The target is a DUF952 domain-containing protein from Xanthomonadales.

Target sequence, possibly a single domain: MITSSGPRPAHIFHFADATQWAEQRLCGEYAPPGWEREGFIHCATAEQIPGVAQRHLQGRTNLLRLTLAAADLGDCLRYDWSEASGDWYPHVYSPIPVSAVCAAEIFLPEQGSVA

Starting minibinder sequence: GLTITVTATYEDGSQTILKFDKRKKKLSAKRRDAKGKTRDVSKEARKALKELGISLEKLAKASLSEIMSAFLRILEKRFNSGVQKDLALETTNN

Modelled complex:
Amino acid sequence: MITSSGPRPAHIFHFADATQWAEQRLCGEYAPPGWEREGFIHCATAEQIPGVAQRHLQGRTNLLRLTLAAADLGDCLRYDWSEASGDWYPHVYSPIPVSAVCAAEIFLPEQGSVA
Amino acid sequence: GLTITVTATYEDGSQTILKFDKRKKKLSAKRRDAKGKTRDVSKEARKALKELGISLEKLAKASLSEIMSAFLRILEKRFNSGVQKDLALETTNN
């Protein structure tokens, strides 16, 4: 995102290992292992998903695409500039509350689509 | 014995439920429609597992993550019934 006065998308997406999601959801929140090293969780807008799938998800199995309601993330949701991609990417600076997750869909990375 | 159950819930409220009993090496499956009516679909699930080249004996020795991955592949192959709202996992001793 070039920062604008227009609205940000209502939904953003995170790609989770399905087993880790299923285990952690019972505790009320989710974060991928090792997220603490960076201090945030990587997410994408809908338009960014094909690029993320191409660069980072190829060959991966056991993936869910989590749909997150941006409004439920509050101040923990920030857009940070990625020099490598030339775009602003949504990052979540806390574990994701399960209440913010609207959908958890099997994801097939070869075309950037859900099953 | 350890039993792993995965429930996929779709946008219309319907569900696909996969269950694997590691001790008995038994895979079973059920569809539940939005009104709660159930249908046994175990034959379809076992056929999908066979088509994936995964034996019940291999699955019984597999880790939780490997069993989950097989379940996702079964769901994708034979039970992709619309927008999936949730995927839940339950482990039980029986």

All structures and effects on binding described here come from computation, not from experiment.

## Round 1: position 72

Mutating binder leucine 72 to asparagine is computed to be strongly unfavorable. From the third helix, the leucine rests against target Ala18, Asn62 and Ile106, whereas the mutant cannot be placed reliably on the target. A polar amide is probably a poor substitute at this largely hydrophobic site.

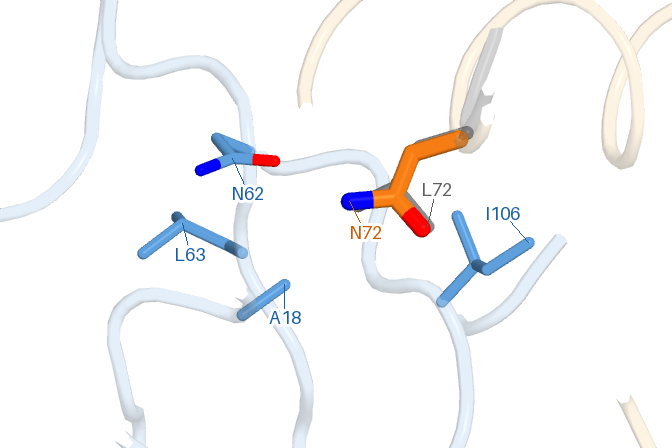
Leucine 72 (gray) to asparagine (orange), overlaid on the earlier design's pose, with target Ala18, Asn62 and Ile106 in blue. In every panel, a dashed line is a polar contact in that particular model; the text goes by what most predictions agree on, which may be fewer bonds.

## Round 2: position 84

With binder glutamine 84 changed to isoleucine, predicted binding is reduced. This loop glutamine forms a backbone-to-backbone hydrogen bond with target Ala104 and contacts Glu105 and Ile106. Isoleucine keeps only the Ile106 contact, perhaps because branching next to the backbone displaces the loop.

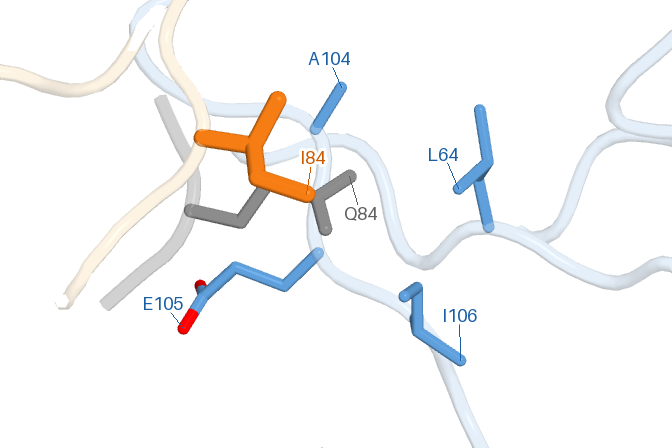
Glutamine 84 to isoleucine, with target Ala104, Glu105 and Ile106.

## Round 3: position 84

Changing binder glutamine 84 to methionine greatly improves predicted binding, and this becomes the best design so far. Methionine preserves the backbone bond to target Ala104 and the contacts with Glu105 and Ile106, while binder Asp86 gains packing against target Arg25. Unbranched like glutamine but less polar, methionine may suit Ile106 without disturbing the loop.

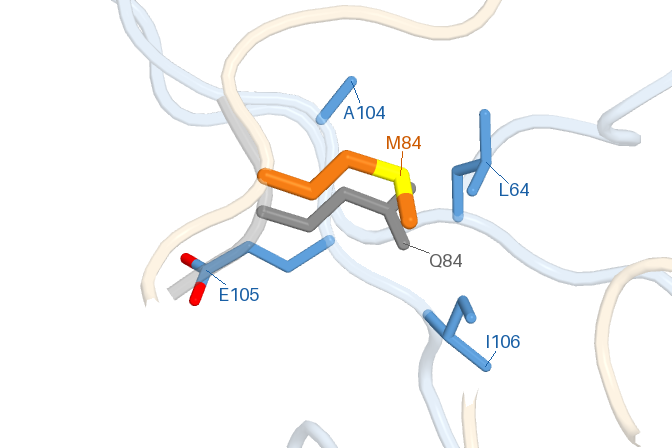
Glutamine 84 to methionine, with target Ala104, Glu105 and Ile106.

## Round 4: position 83

Binder valine 83 to histidine is computed to be highly unfavorable. Both residues lie against target Glu105 from the same loop position, and histidine adds a hydrogen bond to it. The contacts do not explain the loss, though the larger polar ring may fit less well.

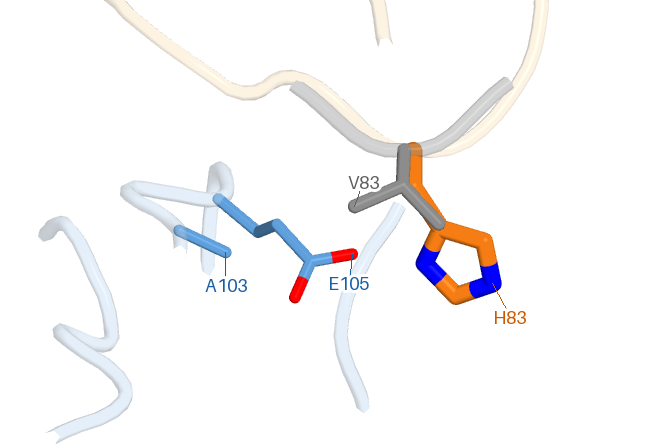
Valine 83 to histidine, with target Ala103 and Glu105.

## Round 5: position 64

Predicted binding falls sharply when binder leucine 64 becomes phenylalanine. Either side chain reaches target Thr19 from the third helix, but in the mutant, binder Lys85 loses its hydrogen bond to the backbone of target Cys102. The bulky ring may shift how the binder sits.

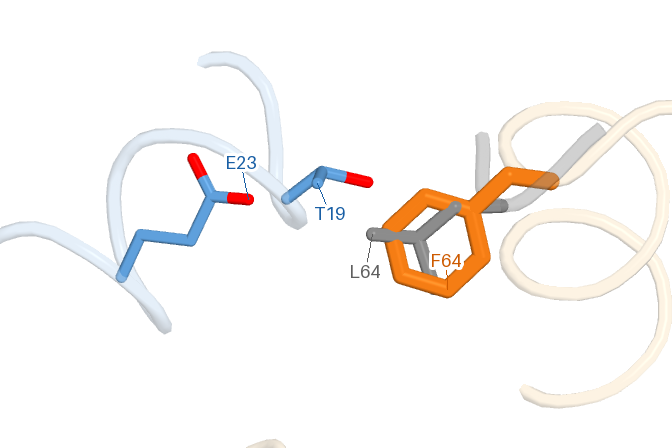
Leucine 64 to phenylalanine, with target Thr19 and Glu23.

## Round 6: position 89

Replacing binder leucine 89 with valine greatly reduces predicted binding. This residue in the fifth strand contacts target Ala22 before and after the mutation, so the contacts offer no clear cause. The shorter valine may cover the small helical alanine less completely.

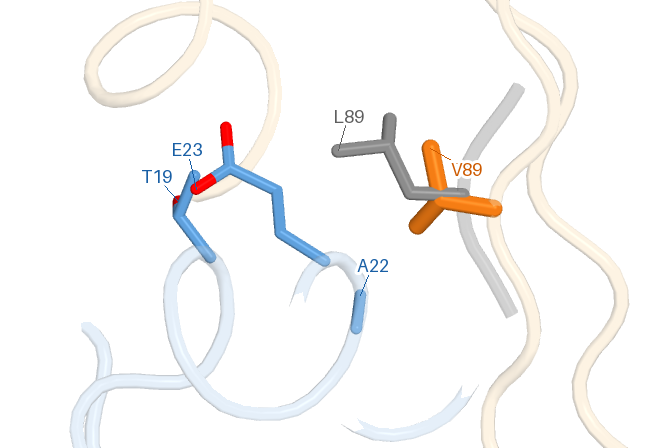
Leucine 89 to valine, with target Thr19, Ala22 and Glu23.

## Round 7: position 85

The mutation of binder lysine 85 to glutamate is computed to be very unfavorable. The lysine, in the fifth strand, lies against target Cys102 and hydrogen-bonds to its backbone. Glutamate only grazes Cys102, Ala103 and Ala104, and binder Asp86 stops packing against target Arg25. A carboxylate cannot donate a hydrogen bond as lysine's amine can, which may loosen this stretch.

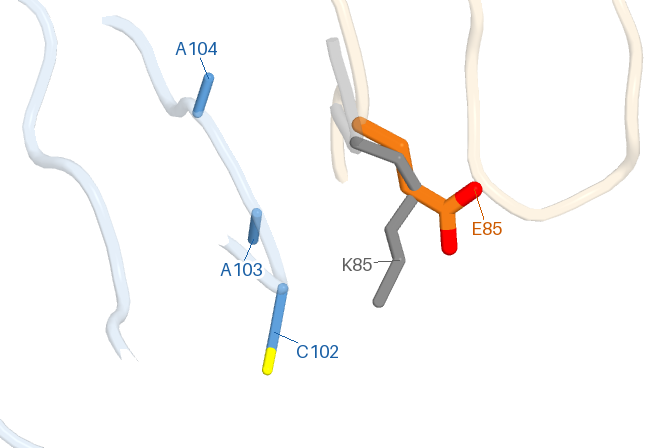
Lysine 85 to glutamate, with target Cys102, Ala103 and Ala104.

## Round 8: position 64

Predicted binding is essentially unchanged by binder leucine 64 to valine, and leucine is retained. The smaller side chain largely withdraws from target Thr19, while binder Ser65 gains a hydrogen bond to that residue. The new bond may offset the lost packing.

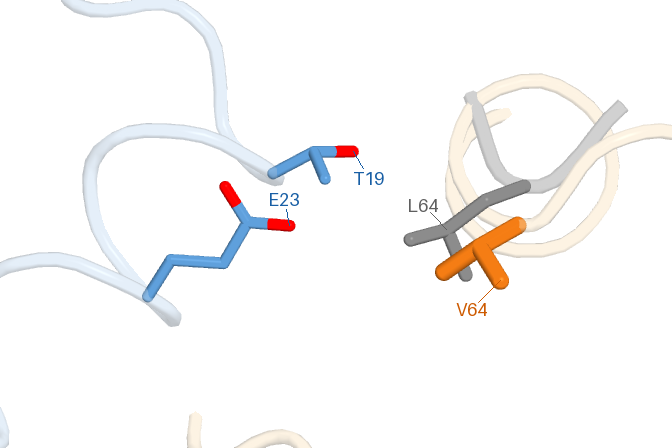
Leucine 64 to valine, with target Thr19 and Glu23.

## Round 9: position 9

Binder threonine 9 to isoleucine is computed to be favorable and joins Met84 in the best design so far. Neither residue at this position in the first strand makes lasting contact with the target, so the benefit is presumably indirect. Isoleucine suits strands and may stabilize the binder's own fold.

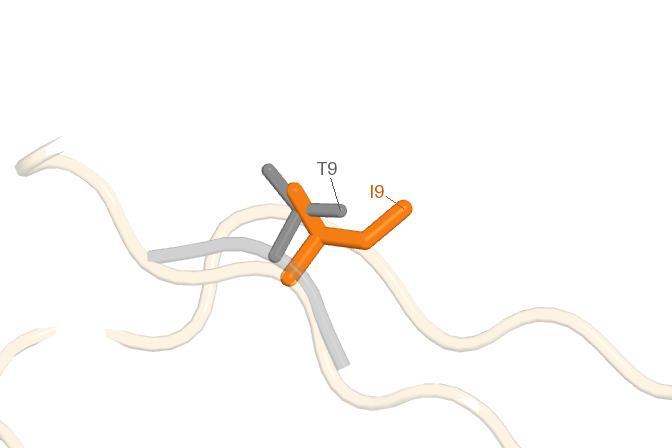
Threonine 9 to isoleucine, with no target residue near enough to show.

## Round 10: position 72

When binder leucine 72 becomes threonine, predicted binding is greatly reduced. Threonine still meets target Ile106 but no longer reaches Ala18 or Asn62, and binder Met68 also loses contact with Asn62. Together with the asparagine result, this suggests that the site needs leucine's hydrophobic bulk.

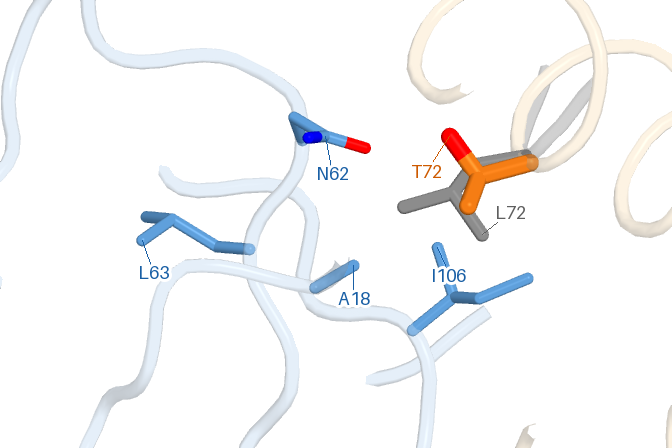
Leucine 72 to threonine, with target Ala18, Asn62 and Ile106.

## Round 11: position 65

Binder serine 65 to aspartate leaves predicted binding about the same and is not kept. From the third helix, serine only brushes target Thr19 and Asn62. Aspartate hydrogen-bonds to Thr19 but brings its negative charge close to target Asp17, and binder Met68 parts from Asn62. The gain and the costs plausibly cancel.

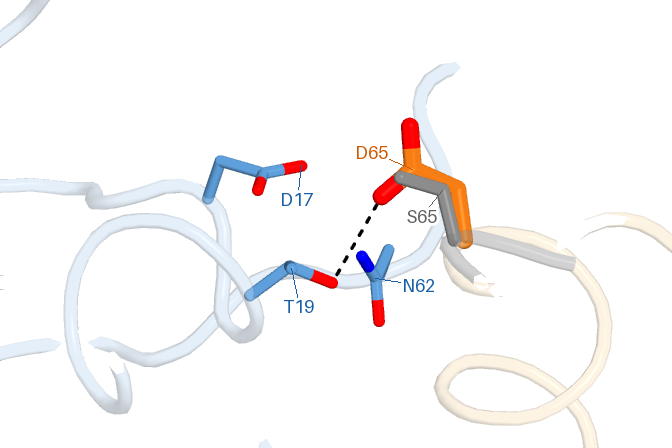
Serine 65 to aspartate, with target Asp17, Thr19 and Asn62.

## Round 12: position 56

Changing binder leucine 56 to proline is computed to be roughly neutral, so leucine stays. Neither residue engages the target persistently from this position in the second helix. Proline often distorts helices, and here binder Met68 loses contact with target Asn62, as does binder Glu76 with target Ala115. Those contacts appear dispensable.

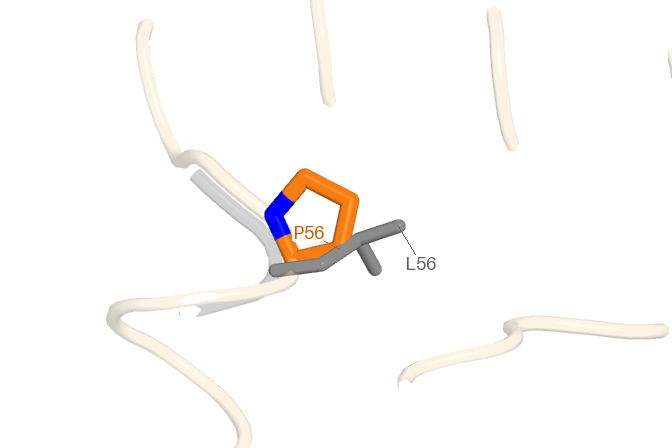
Leucine 56 to proline, with no target residue within drawing range.

## Round 13: position 64

With binder leucine 64 mutated to glutamine, predicted binding hardly moves, and the mutation is set aside. Packing against target Thr19 gives way to a hydrogen bond with target Glu23, and binder Ser65 again bonds to Thr19. The position seems to accept small or flexible side chains, polar or not, more readily than phenylalanine's rigid ring.

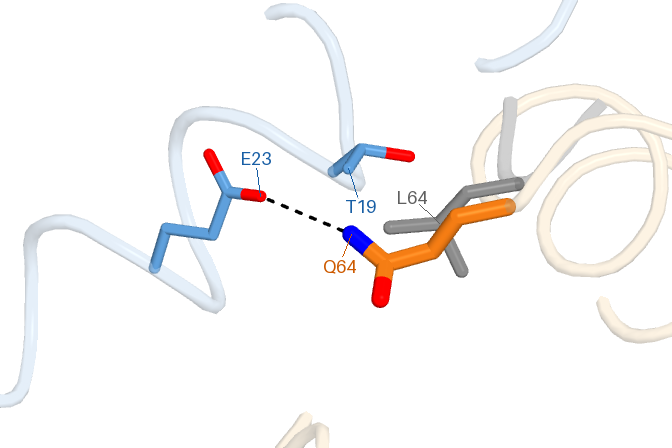
Leucine 64 to glutamine, with target Thr19 and Glu23.

## Round 14: position 76

Predicted binding is improved by binder glutamate 76 to alanine, which is carried forward with Ile9 and Met84. Glutamate extends from the third helix to target Leu108 and Ala115, whereas alanine only skims these and Ile106. Binder Met68 also loses its contact with target Asn62. Removing a charge from nonpolar surroundings, along with alanine's preference for helices, may outweigh the reduced packing.

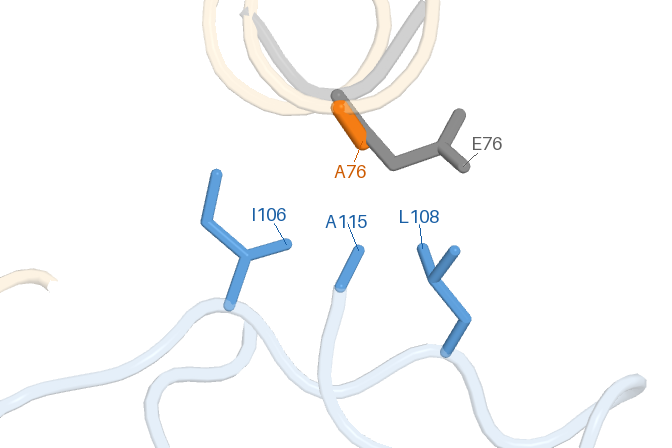
Glutamate 76 to alanine, with target Ile106, Leu108 and Ala115.

## Round 15: position 86

Mutating binder aspartate 86 to glycine is computed to be strongly unfavorable. From the fifth strand, aspartate hydrogen-bonds to target Trp21 and lies against Arg25, forming a salt bridge with it. Glycine gives up all of this and merely grazes target Ala104. The lost polar anchor is the likely cause, possibly compounded by a more flexible backbone.

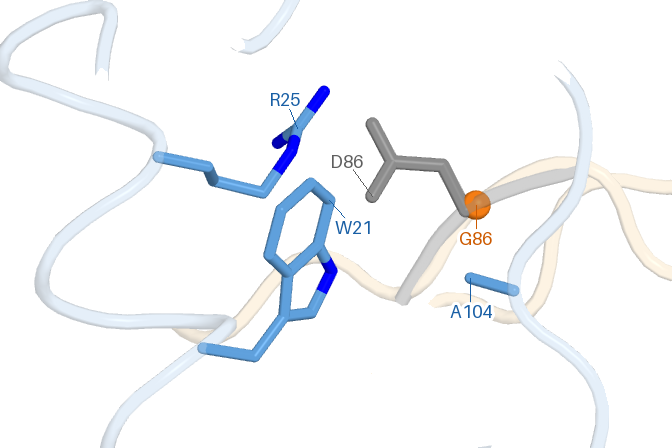
Aspartate 86 to glycine, with target Trp21, Arg25 and Ala104.

## Round 16: position 68

Binder methionine 68 to tryptophan lowers predicted binding by a wide margin. Methionine fits against target Ala18 and Thr19 from the third helix, but the mutant yields no dependable model of the complex. The large, rigid indole is probably too bulky to sit against the target helix.

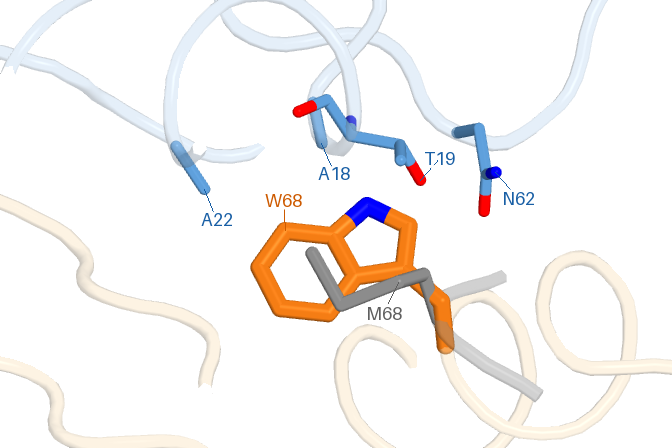
Methionine 68 to tryptophan, with target Ala18, Thr19, Ala22 and Asn62.

## Final design

The best design overall combines threonine 9 to isoleucine, glutamate 76 to alanine and glutamine 84 to methionine. Its predicted binding is greatly improved over the start, and its interface is modelled with confidence.

Final sequence: GLTITVTAIYEDGSQTILKFDKRKKKLSAKRRDAKGKTRDVSKEARKALKELGISLEKLAKASLSEIMSAFLRILAKRFNSGVMKDLALETTNN

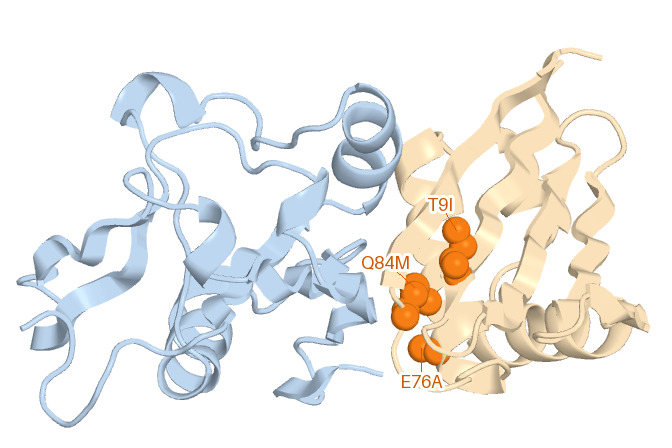
The final complex, with the target in pale blue, the binder in pale orange and side chains that differ from the start as orange spheres.

The predictions favor a binder helix that lays nonpolar side chains across target Ala18, Thr19, Asn62 and Ile106, centered on binder Leu72 and flanked by Met68 and Leu75. Alanine is preferred to glutamate at binder position 76, near target Leu108. In the following loop, the models favor a compact Val83 beside target Glu105, and an unbranched, hydrophobic Met84 that contacts target Ile106 while keeping the backbone bond to Ala104. The binder strand does best with Lys85 at target Cys102, an acidic Asp86 at Trp21 and Arg25, and the full length of Leu89 at Ala22. Away from the interface, isoleucine is preferred at binder position 9.

The computed results argue against smaller polar residues at binder position 72, aromatic bulk at 64 or 68, histidine at 83, isoleucine at 84, glutamate at 85, glycine at 86 and valine at 89. Added hydrogen bonds to target Thr19, Glu23 or Glu105 bring no net predicted gain in the variants tried.